# Mutating a minibinder against an Fe2+/Zn2+ uptake regulation protein

The target is an Fe2+/Zn2+ uptake regulation protein from the Terrabacteria group.

Target sequence: MTTTVNQERAATRNTIQRALVLEAVRSLHNHPTSADVYEVVREKHPNISRATVYRNLGVLANKGEVLRVEVPNGADRYDFFNKPHYHAKCRVCGGIVDVDMPYEADIVSRVSDAHGFAIEGHEIIFDGVCESCQAKRDEAK

Starting binder: MELFADPDEDDAELLARFRDRSGARPFVALDLTELARRFPGGGASAERVIRAFVRRVRRQDPDADLAEVARELRAEYRAELRRLRAQ

Modelled complex:
């Protein structure tokens, strides 16, 4: 049972181009954009195209191998830690960080009226100002 | 207005088939093997899906050369068609 699932996941990661993209996301710890991932992959594989990188990011996200984080008024970000978790966005610099809190896996069960929706997921993005941007505002005073 | 704000309804329907399923947000997850299997003769439907993906790349990478991305996707799609026919 557990062995079969692990073998299936290993098999889906055997695609060379997709594996290069996944490793690039893993190596970046700053919630990369599509462009950031492309630049990392290109450094070691200069013939890879933007098209290859961008569409494989979409495929990886669709398969659950990475998380795609929608960022309001910005490019989407990607996160190798594919366990469900939450984020905060700095409204000054656009930076994204993980939020250290319990994941609310059962939050959908608390919805009393979905108005006919088949609810398939949720996300939480906290809005705020990061420590670095807070320090810059204080220095300007 | 709705210059390109409302893609052809066929394009939206085609893109929905490649959307991230895991409860994530609607977005184009373009799998070229799936595209080549769905449209093995090539043609307008595959081209519409490719164009819809390219239109969304601008938001994700404002500095991208969209014509080059489109050209790259078409070349990859044609290569995938050849690979599937050789099986």
């Amino acid at each position: 049972m557990t062995t079969t699932v692990n073998q299936e996941r290993a098999a889906t990661r055997n695609t060379i181009q997709r594996a290069l993209v996944l490793e690039a996301v893993r190596s970046l710890h700053n919630h990369p954009t599509s462009a950031d991932v492309y630049e990392v992959v290109r450094e070691k594989h200069p013939n890879i195209s933007r098209a290859t990188v961008y569409r494989n990011l979409g495929v990886l996200a669709n398969k659950g191998e990475v998380l795609r984080v929608e960022v309001p008024n910005g490019a989407d970000r990607y996160d190798f830690f594919n366990k469900p978790h939450y984020h905060a966005k700095c409204r000054v610099c656009g930076g994204i960080v993980d939020v250290d809190m319990p994941y609310e896996a059962d939050i959908v069960s608390r919805v009393s009226d979905a108005h006919g929706f088949a609810i398939e997921g949720h996300e939480i993005i906290f809005d705020g100002v990061c420590e670095s941007c807070q320090a810059k505002r204080d220095e300007a005073k | 207005m709705e210059l390109f704000a409302d893609p052809d309804e066929d394009d939206a329907e085609l893109l929905a088939r490649f959307r991230d399923r895991s409860g994530a947000r609607p977005f184009v997850a373009l799998d070229l093997t799936e595209l080549a299997r769905r449209f093995p003769g090539g043609g307008a439907s595959a081209e519409r899906v490719i164009r819809a993906f390219v239109r969304r790349v601008r938001r994700q990478d404002p500095d991208a050369d969209l014509a080059e991305v489109a050209r790259e996707l078409r070349a990859e799609y044609r290569a995938e068609l050849r690979r599937l026919r050789a099986q």

None of these binders has been made or tested, and all structures and binding effects are computed predictions.

## Contacts around target A51 and R55

Trial 1. What do D20T, D31E and E72F together do to binding?

Prediction: They weaken it relative to the starting design, which remains the incumbent, or best design so far. Binder D20 and D31 are loop residues that only graze the target. E72, in helix 4, rests against target S49 and A51 and hydrogen-bonds to the A51 backbone. Phenylalanine cannot make that bond, but the variant has no reliable placement, so the cause is uncertain.

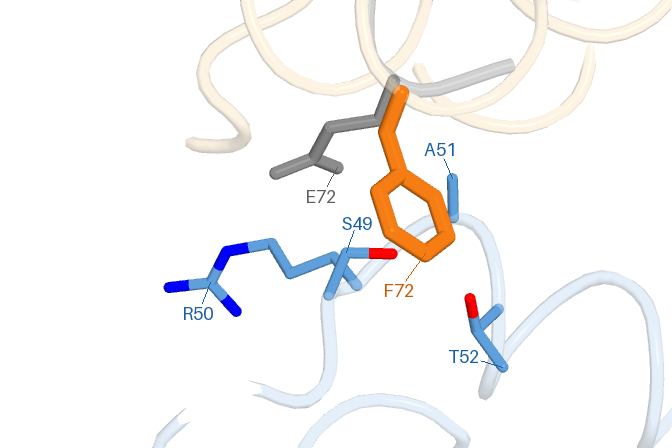
E72F is overlaid on the earlier pose near target S49, R50, A51 and T52, with the old side chain gray, the new one orange and target residues blue. The close-ups each come from a single predicted structure, whose polar contacts are dashed; the description keeps to bonds found in a majority of the models.

Trial 2. Would you expect L73V to destabilise the binder–target complex?

Prediction: Yes, the complex is likely destabilised. Binder L73, in helix 4, lies against target A51, and with valine no dependable binding arrangement emerges. Valine is shorter and less suited to helices, so it may fill this spot poorly.

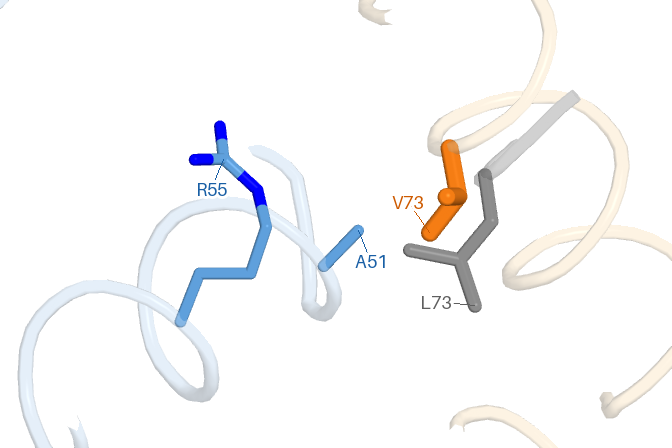
L73V is shown with target A51 and R55.

Trial 3. Is complex formation favoured or disfavoured by F53R and R59T?

Prediction: Disfavoured. In binder helix 3, F53 packs against target Y54 and R55, while R59 forms a salt bridge with target D76 and a hydrogen bond to the G74 backbone. The variant's position is uncertain. Either a positive charge beside target R55 or the removal of the salt bridge could be responsible.

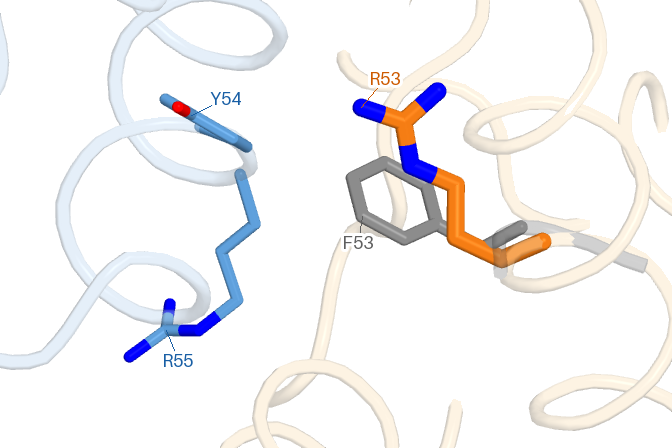
F53R is overlaid on the earlier pose beside target Y54 and R55.

Trial 4. Can you tell whether L30V with E72P compromises binding?

Prediction: Yes, binding is compromised. Binder loop residue L30 only brushes target R55 and V59, whereas E72 bonds to the backbone of target A51. Proline lacks glutamate's polar tip and tends to disrupt helices, which makes it a plausible cause, though the variant cannot be placed well enough to check.

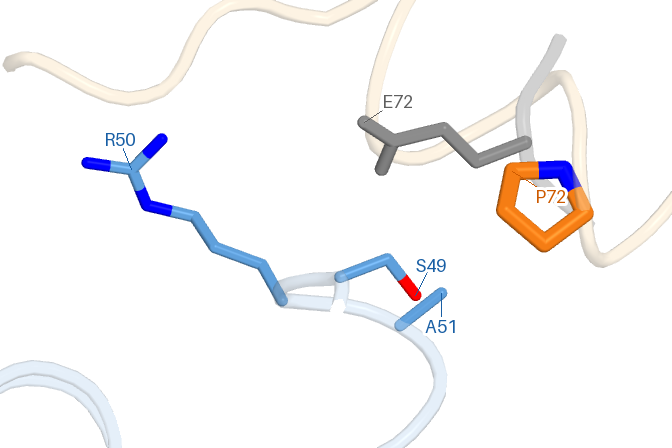
E72P is shown with target S49, R50 and A51.

Trial 5. Is binding diminished in the L30F, E72Y variant?

Prediction: Yes, diminished. Both binder positions gain aromatic rings, and no trustworthy complex results. The site by target S49 and A51 may suit a flexible glutamate better than a ring, but L30F could also contribute.

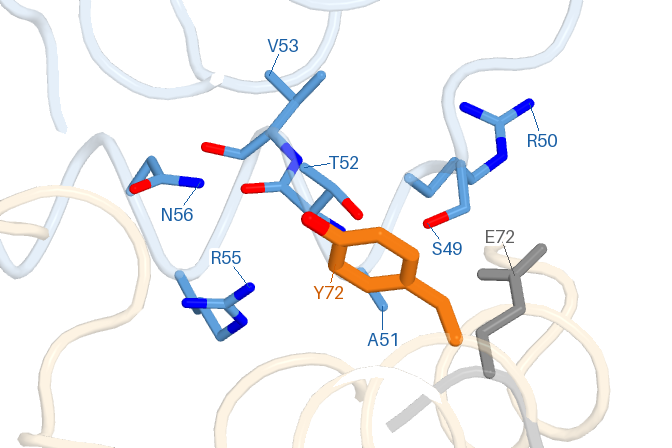
E72Y is overlaid on the earlier pose near target S49, A51, T52 and R55.

## The binder's long loop and target Y54

Trial 6. What do F4Y and D31E do to binding?

Prediction: They strengthen it, and both are carried into a new incumbent. Binder position 4 makes no lasting target contact with either residue. D31 only skims target V59, but the longer E31 packs against it and forms a salt bridge with target R18. Binder L30 also settles against target R55, while binder R59 loses its bond to target G74. Glutamate's extra reach is the likelier explanation, although it is not tried alone.

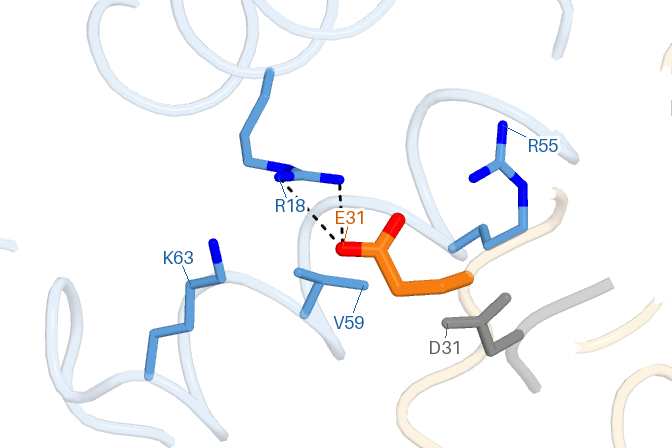
D31E is shown with target R18, R55, V59 and K63.

Trial 7. Would you expect D10E, V57F and A64L to destabilise the complex?

Prediction: Yes, it is likely destabilised a great deal. Binder position 10 stays clear of the target. F57, in helix 3, packs against target Y54 as valine does, and loop residue 64 goes from grazing target R50 to pressing on Y54 too. Binder F53 and D61 lose their packing on that tyrosine, and D61 loses its salt bridge to target R50. Two enlarged side chains may crowd the site.

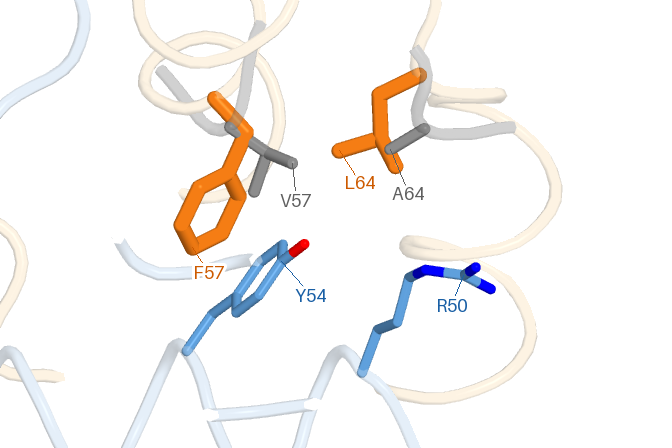
V57F and A64L are shown with target R50 and Y54.

Trial 8. Is complex formation favoured or disfavoured by R17Q, F27A and V69F?

Prediction: Favoured, and all three join the incumbent. Binder position 17 has no stable target contact before or after. In the loop, F27 leans on target R68, whereas A27 lies against target A61 and N62. Binder R19 also meets target N62, and the L30 backbone bonds to target R55.

In helix 4, F69 keeps valine's contacts with target R50 and A51 and extends to Y54, which binder F53 stops touching. A closer-fitting loop and a better-covered tyrosine may both help.

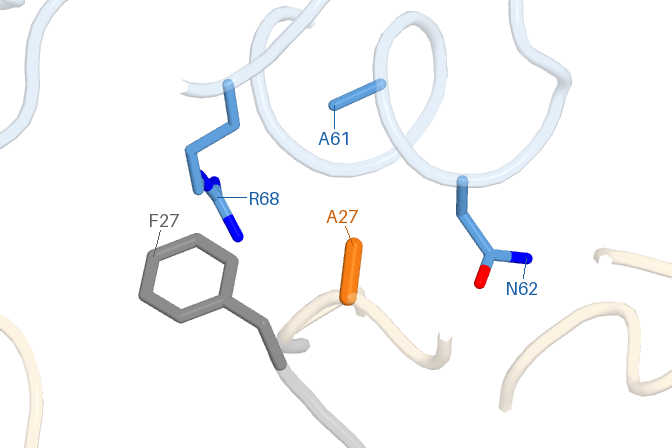
F27A is shown near target A61, N62 and R68, with the old binder overlaid on the new pose.

Trial 9. Can you tell whether V57F alone compromises binding?

Prediction: It doesn't; it strengthens it, and F57 is carried forward. Like valine, it packs against target Y54, but offers a broader surface. Binder F53 returns to that tyrosine, and the backbones of binder A24 and R25 bond to the backbone of target N62. These gains apparently outweigh the loss of binder D61's contacts with Y54 and A29's with N62. The same mutation appears in trial 7, so its partners or the earlier background probably explain that result.

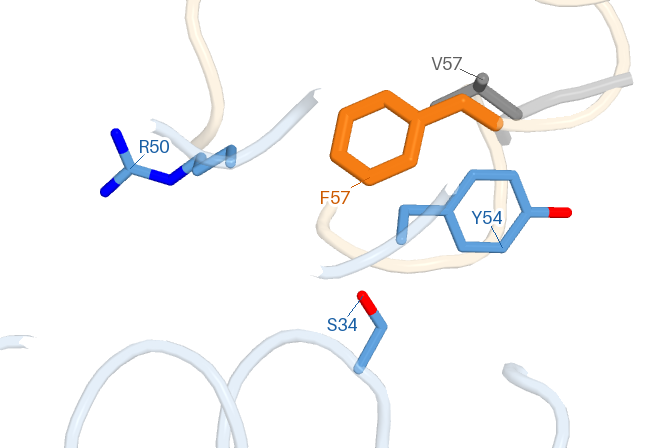
V57F is shown with target S34, R50 and Y54.

Trial 10. Is binding diminished in the F57W, E72P, R83E variant?

Prediction: Yes, greatly diminished. In the incumbent, binder F57 covers target Y54, E72 rests on target S49, and R83, further along helix 4, skims target Q7 and A10. The variant finds no credible placement. Proline within helix 4 is again suspect, but the larger ring and the charge reversal cannot be cleared.

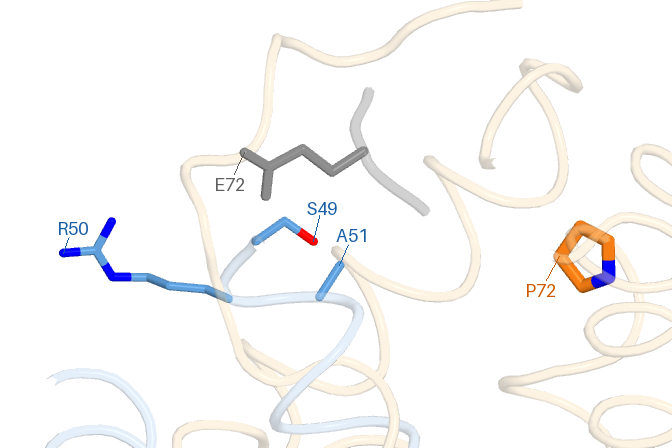
E72P is overlaid on the earlier pose near target S49, R50 and A51.

## The loop beside target N62 and its neighbours

Trial 11. What do A24W, A27T and A29R do to binding?

Prediction: They weaken it sharply. These binder alanines lie along target G58, A61 and N62. After mutation, W24 only brushes target E70, and T27 and R29 have no lasting contact. The binder shifts, losing backbone hydrogen bonds to target N62 and R68. Larger side chains probably keep the loop from lying close enough.

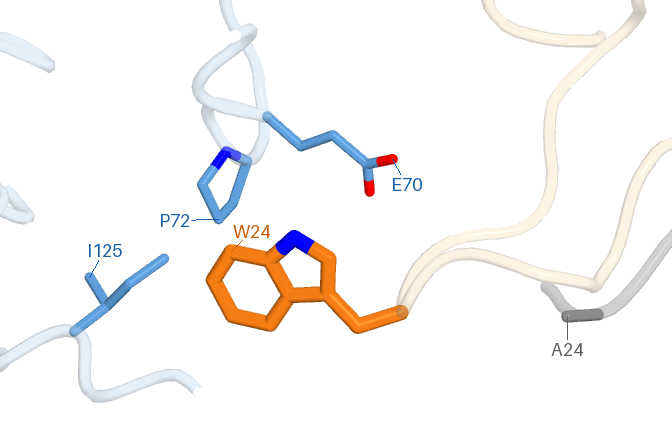
A24W is shown near target E70, P72 and I125, with the old binder overlaid on the new pose.

Trial 12. Would you expect A27G, R56L and A64L to destabilise the complex?

Prediction: Yes, it is likely destabilised. Binder G27 loses alanine's contacts with target A61 and N62, suggesting that smallness alone is not enough. In helix 3, L56 gives up arginine's salt bridge to target E70, though it also removes a positive charge near target R68. L64 reaches target Y54 and binder D61 bonds to it again, but the loop loses backbone bonds to target R55, N62 and R68.

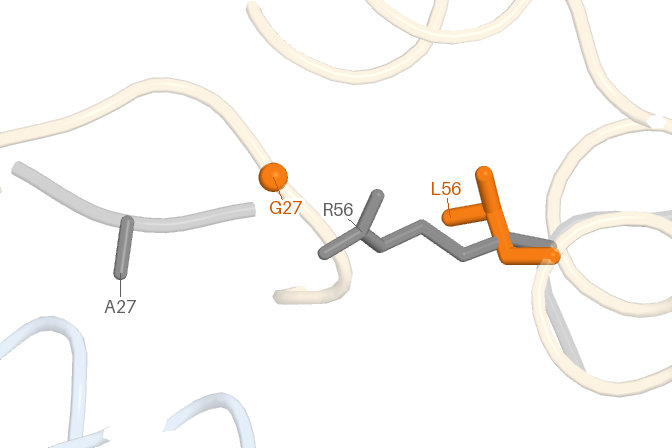
A27G and R56L are shown with the old binder overlaid on the new pose and no target residue near enough to draw.

Trial 13. Is complex formation favoured or disfavoured by L30W and L73Y?

Prediction: Strongly disfavoured. Binder L30 bonds through its backbone to target R55, while W30 holds no contact. At position 73, leucine by now only grazes target A51 and R55, and tyrosine only grazes A51. The binder moves, and D20, A24 and R25 lose their bonds to target N62. The extra bulk seems to displace the loop.

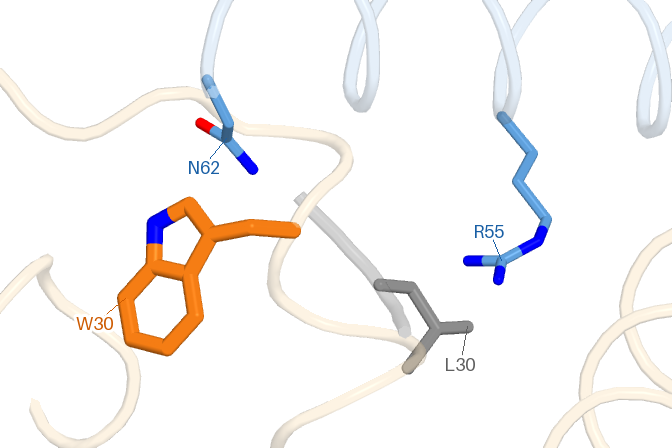
L30W is shown with target R55 and N62.

Trial 14. Can you tell whether R56L with E72D compromises binding?

Prediction: Yes, severely. Binder D72 still touches target S49, but L56 cannot pair with target E70. The binder shifts, and although D61 regains target Y54 and A27 meets target R68, the A24 and R25 bonds to target N62 disappear. The missing salt bridge may matter, as may aspartate's weaker preference for helices.

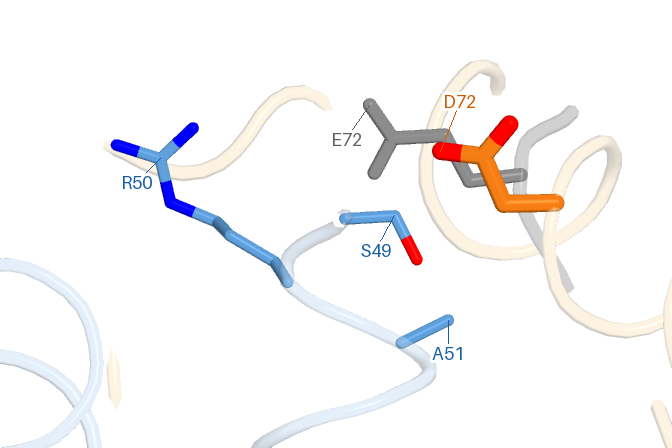
E72D is shown with target S49, R50 and A51.

Trial 15. Is binding diminished in the A27Q, V28S, L32Y variant?

Prediction: Yes, greatly diminished. Binder Q27 still touches target N62 but loses the backbone bond to it and the packing on target A61. S28 lacks valine's backbone bond to target R68, and Y32, in helix 2, lacks leucine's packing on target R55. The binder shifts and further bonds to N62 break, suggesting that side chains here set the backbone's position.

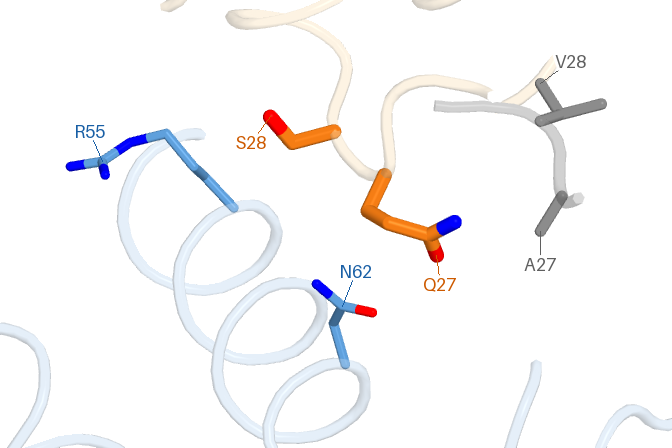
A27Q and V28S are shown near target R55 and N62, with the old binder overlaid on the new pose.

## Helices 3 and 4 around target R50 and Y54

Trial 16. What do Q60E, D61F and F69V do to binding?

Prediction: They weaken it greatly. Binder E60 keeps glutamine's contacts but puts a negative charge beside target D76. F61 spreads over target S34, A35, Y38, R50 and Y54 at the cost of aspartate's salt bridge to R50. V69 only skims target A51. The shifted binder gains salt bridges to target E120 and R68 yet loses loop bonds to N62, so new contacts need not mean a better fit.

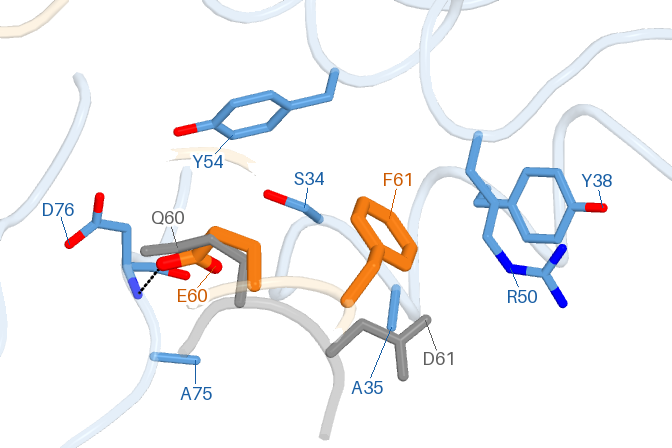
Q60E and D61F are shown with target residues including Y38, R50, Y54 and D76.

Trial 17. Would you expect L73R to destabilise the complex?

Prediction: Yes, it is likely destabilised severely, and the variant has no reliable placement. Binder L73's faint contact with target A51 and R55 does not explain so large an effect. Given the valine and tyrosine variants, leucine's shape may support the binder's own packing, and arginine could also repel target R55.

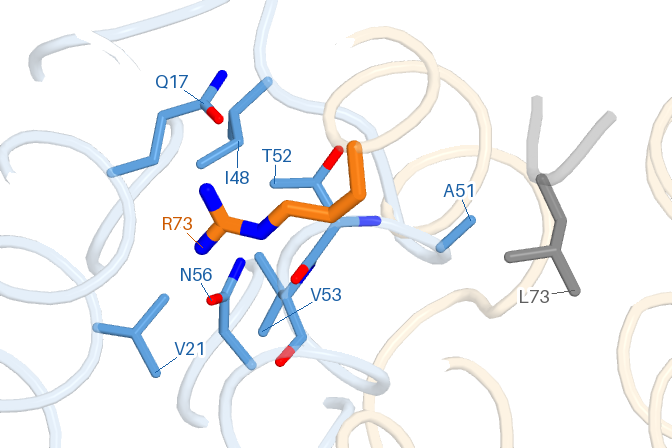
L73R is overlaid on the earlier pose near target I48, A51, T52 and N56.

Trial 18. Is complex formation favoured or disfavoured by A27M and F57Y?

Prediction: Strongly disfavoured. Binder Y57 keeps the packing on target Y54 and adds target R50. M27, however, loses alanine's hold on target A61 and N62, and neighbouring backbone bonds to target N62 and R55 vanish. This echoes the other replacements of A27, although the added hydroxyl at 57 may contribute.

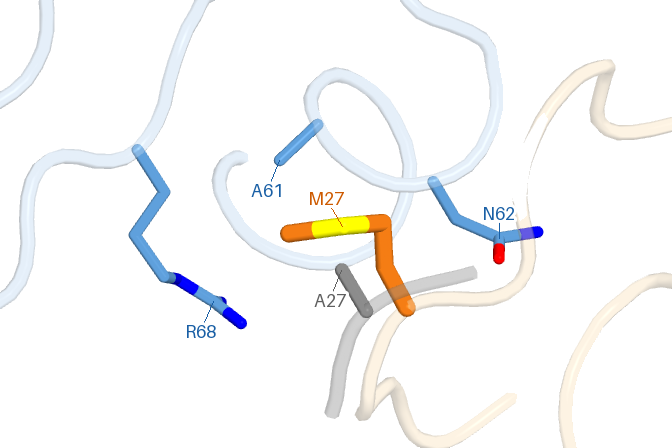
A27M is shown with target A61, N62 and R68.

Trial 19. Can you tell whether Q60A with E72D compromises binding?

Prediction: Yes, heavily. Binder A60 still touches target Y54 but loses glutamine's packing on target D76 and its bond to that residue's backbone. D72 stays on target S49, while binder D61 leaves target A35. The lost glutamine contacts are a plausible cause, but E72D also appears in trial 14 and may share responsibility.

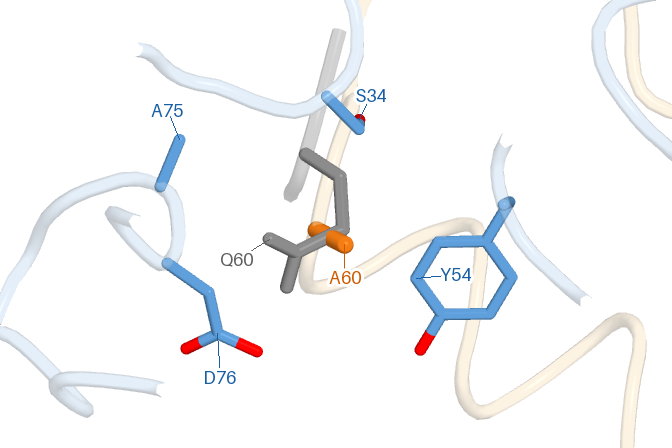
Q60A is shown with target S34, Y54, A75 and D76.

## What this target wants from a binder

The best design is the incumbent from trial 9, carrying F4Y, R17Q, F27A, D31E, V57F and V69F. It is predicted to bind far better than the start, with a confidently modelled interface.

Final binder: MELYADPDEDDAELLAQFRDRSGARPAVALELTELARRFPGGGASAERVIRAFVRRFRRQDPDADLAEFARELRAEYRAELRRLRAQ

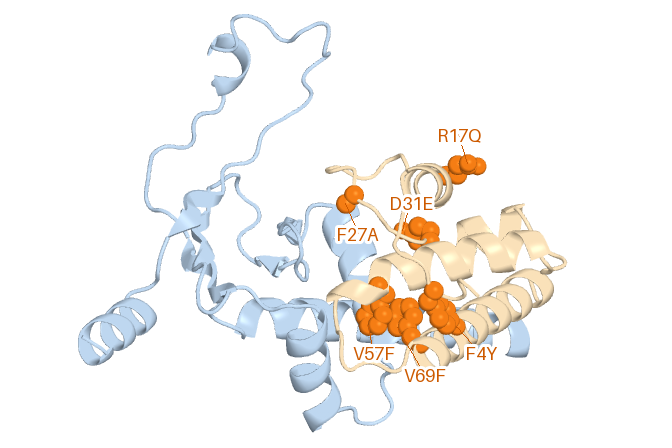
The final complex has the target in pale blue, the binder in pale orange and side chains that differ from the start as orange spheres.

The predictions favour hydrophobic cover for target Y54 and its neighbours, supplied by binder F53, F57 and F69, with L32 against target R55. Of these, only F57 has its benefit shown in isolation.

They also favour a loop lying close along target G58, A61 and N62, with its backbone bonded to target R55, N62 and R68. The best design has alanine at binder positions 24, 27 and 29, valine at 28, leucine at 30 and glutamate at 31, against target V59.

Around these patches, the modelled interface pairs binder D61 with target R50, binder R56 with target E70, and binder E76 with target T52 and R55. Neutral binder Q60 suits the site beside acidic target D76. Helix 4 fares best with glutamate at 72 and leucine at 73.

The predictions argue most directly against replacing binder L73. With less certainty, because these mutations come in groups, they discourage bulk in the loop, glycine at 27, leucine at 64, proline in helix 4, and removing the polar partners of target R50, E70 and D76.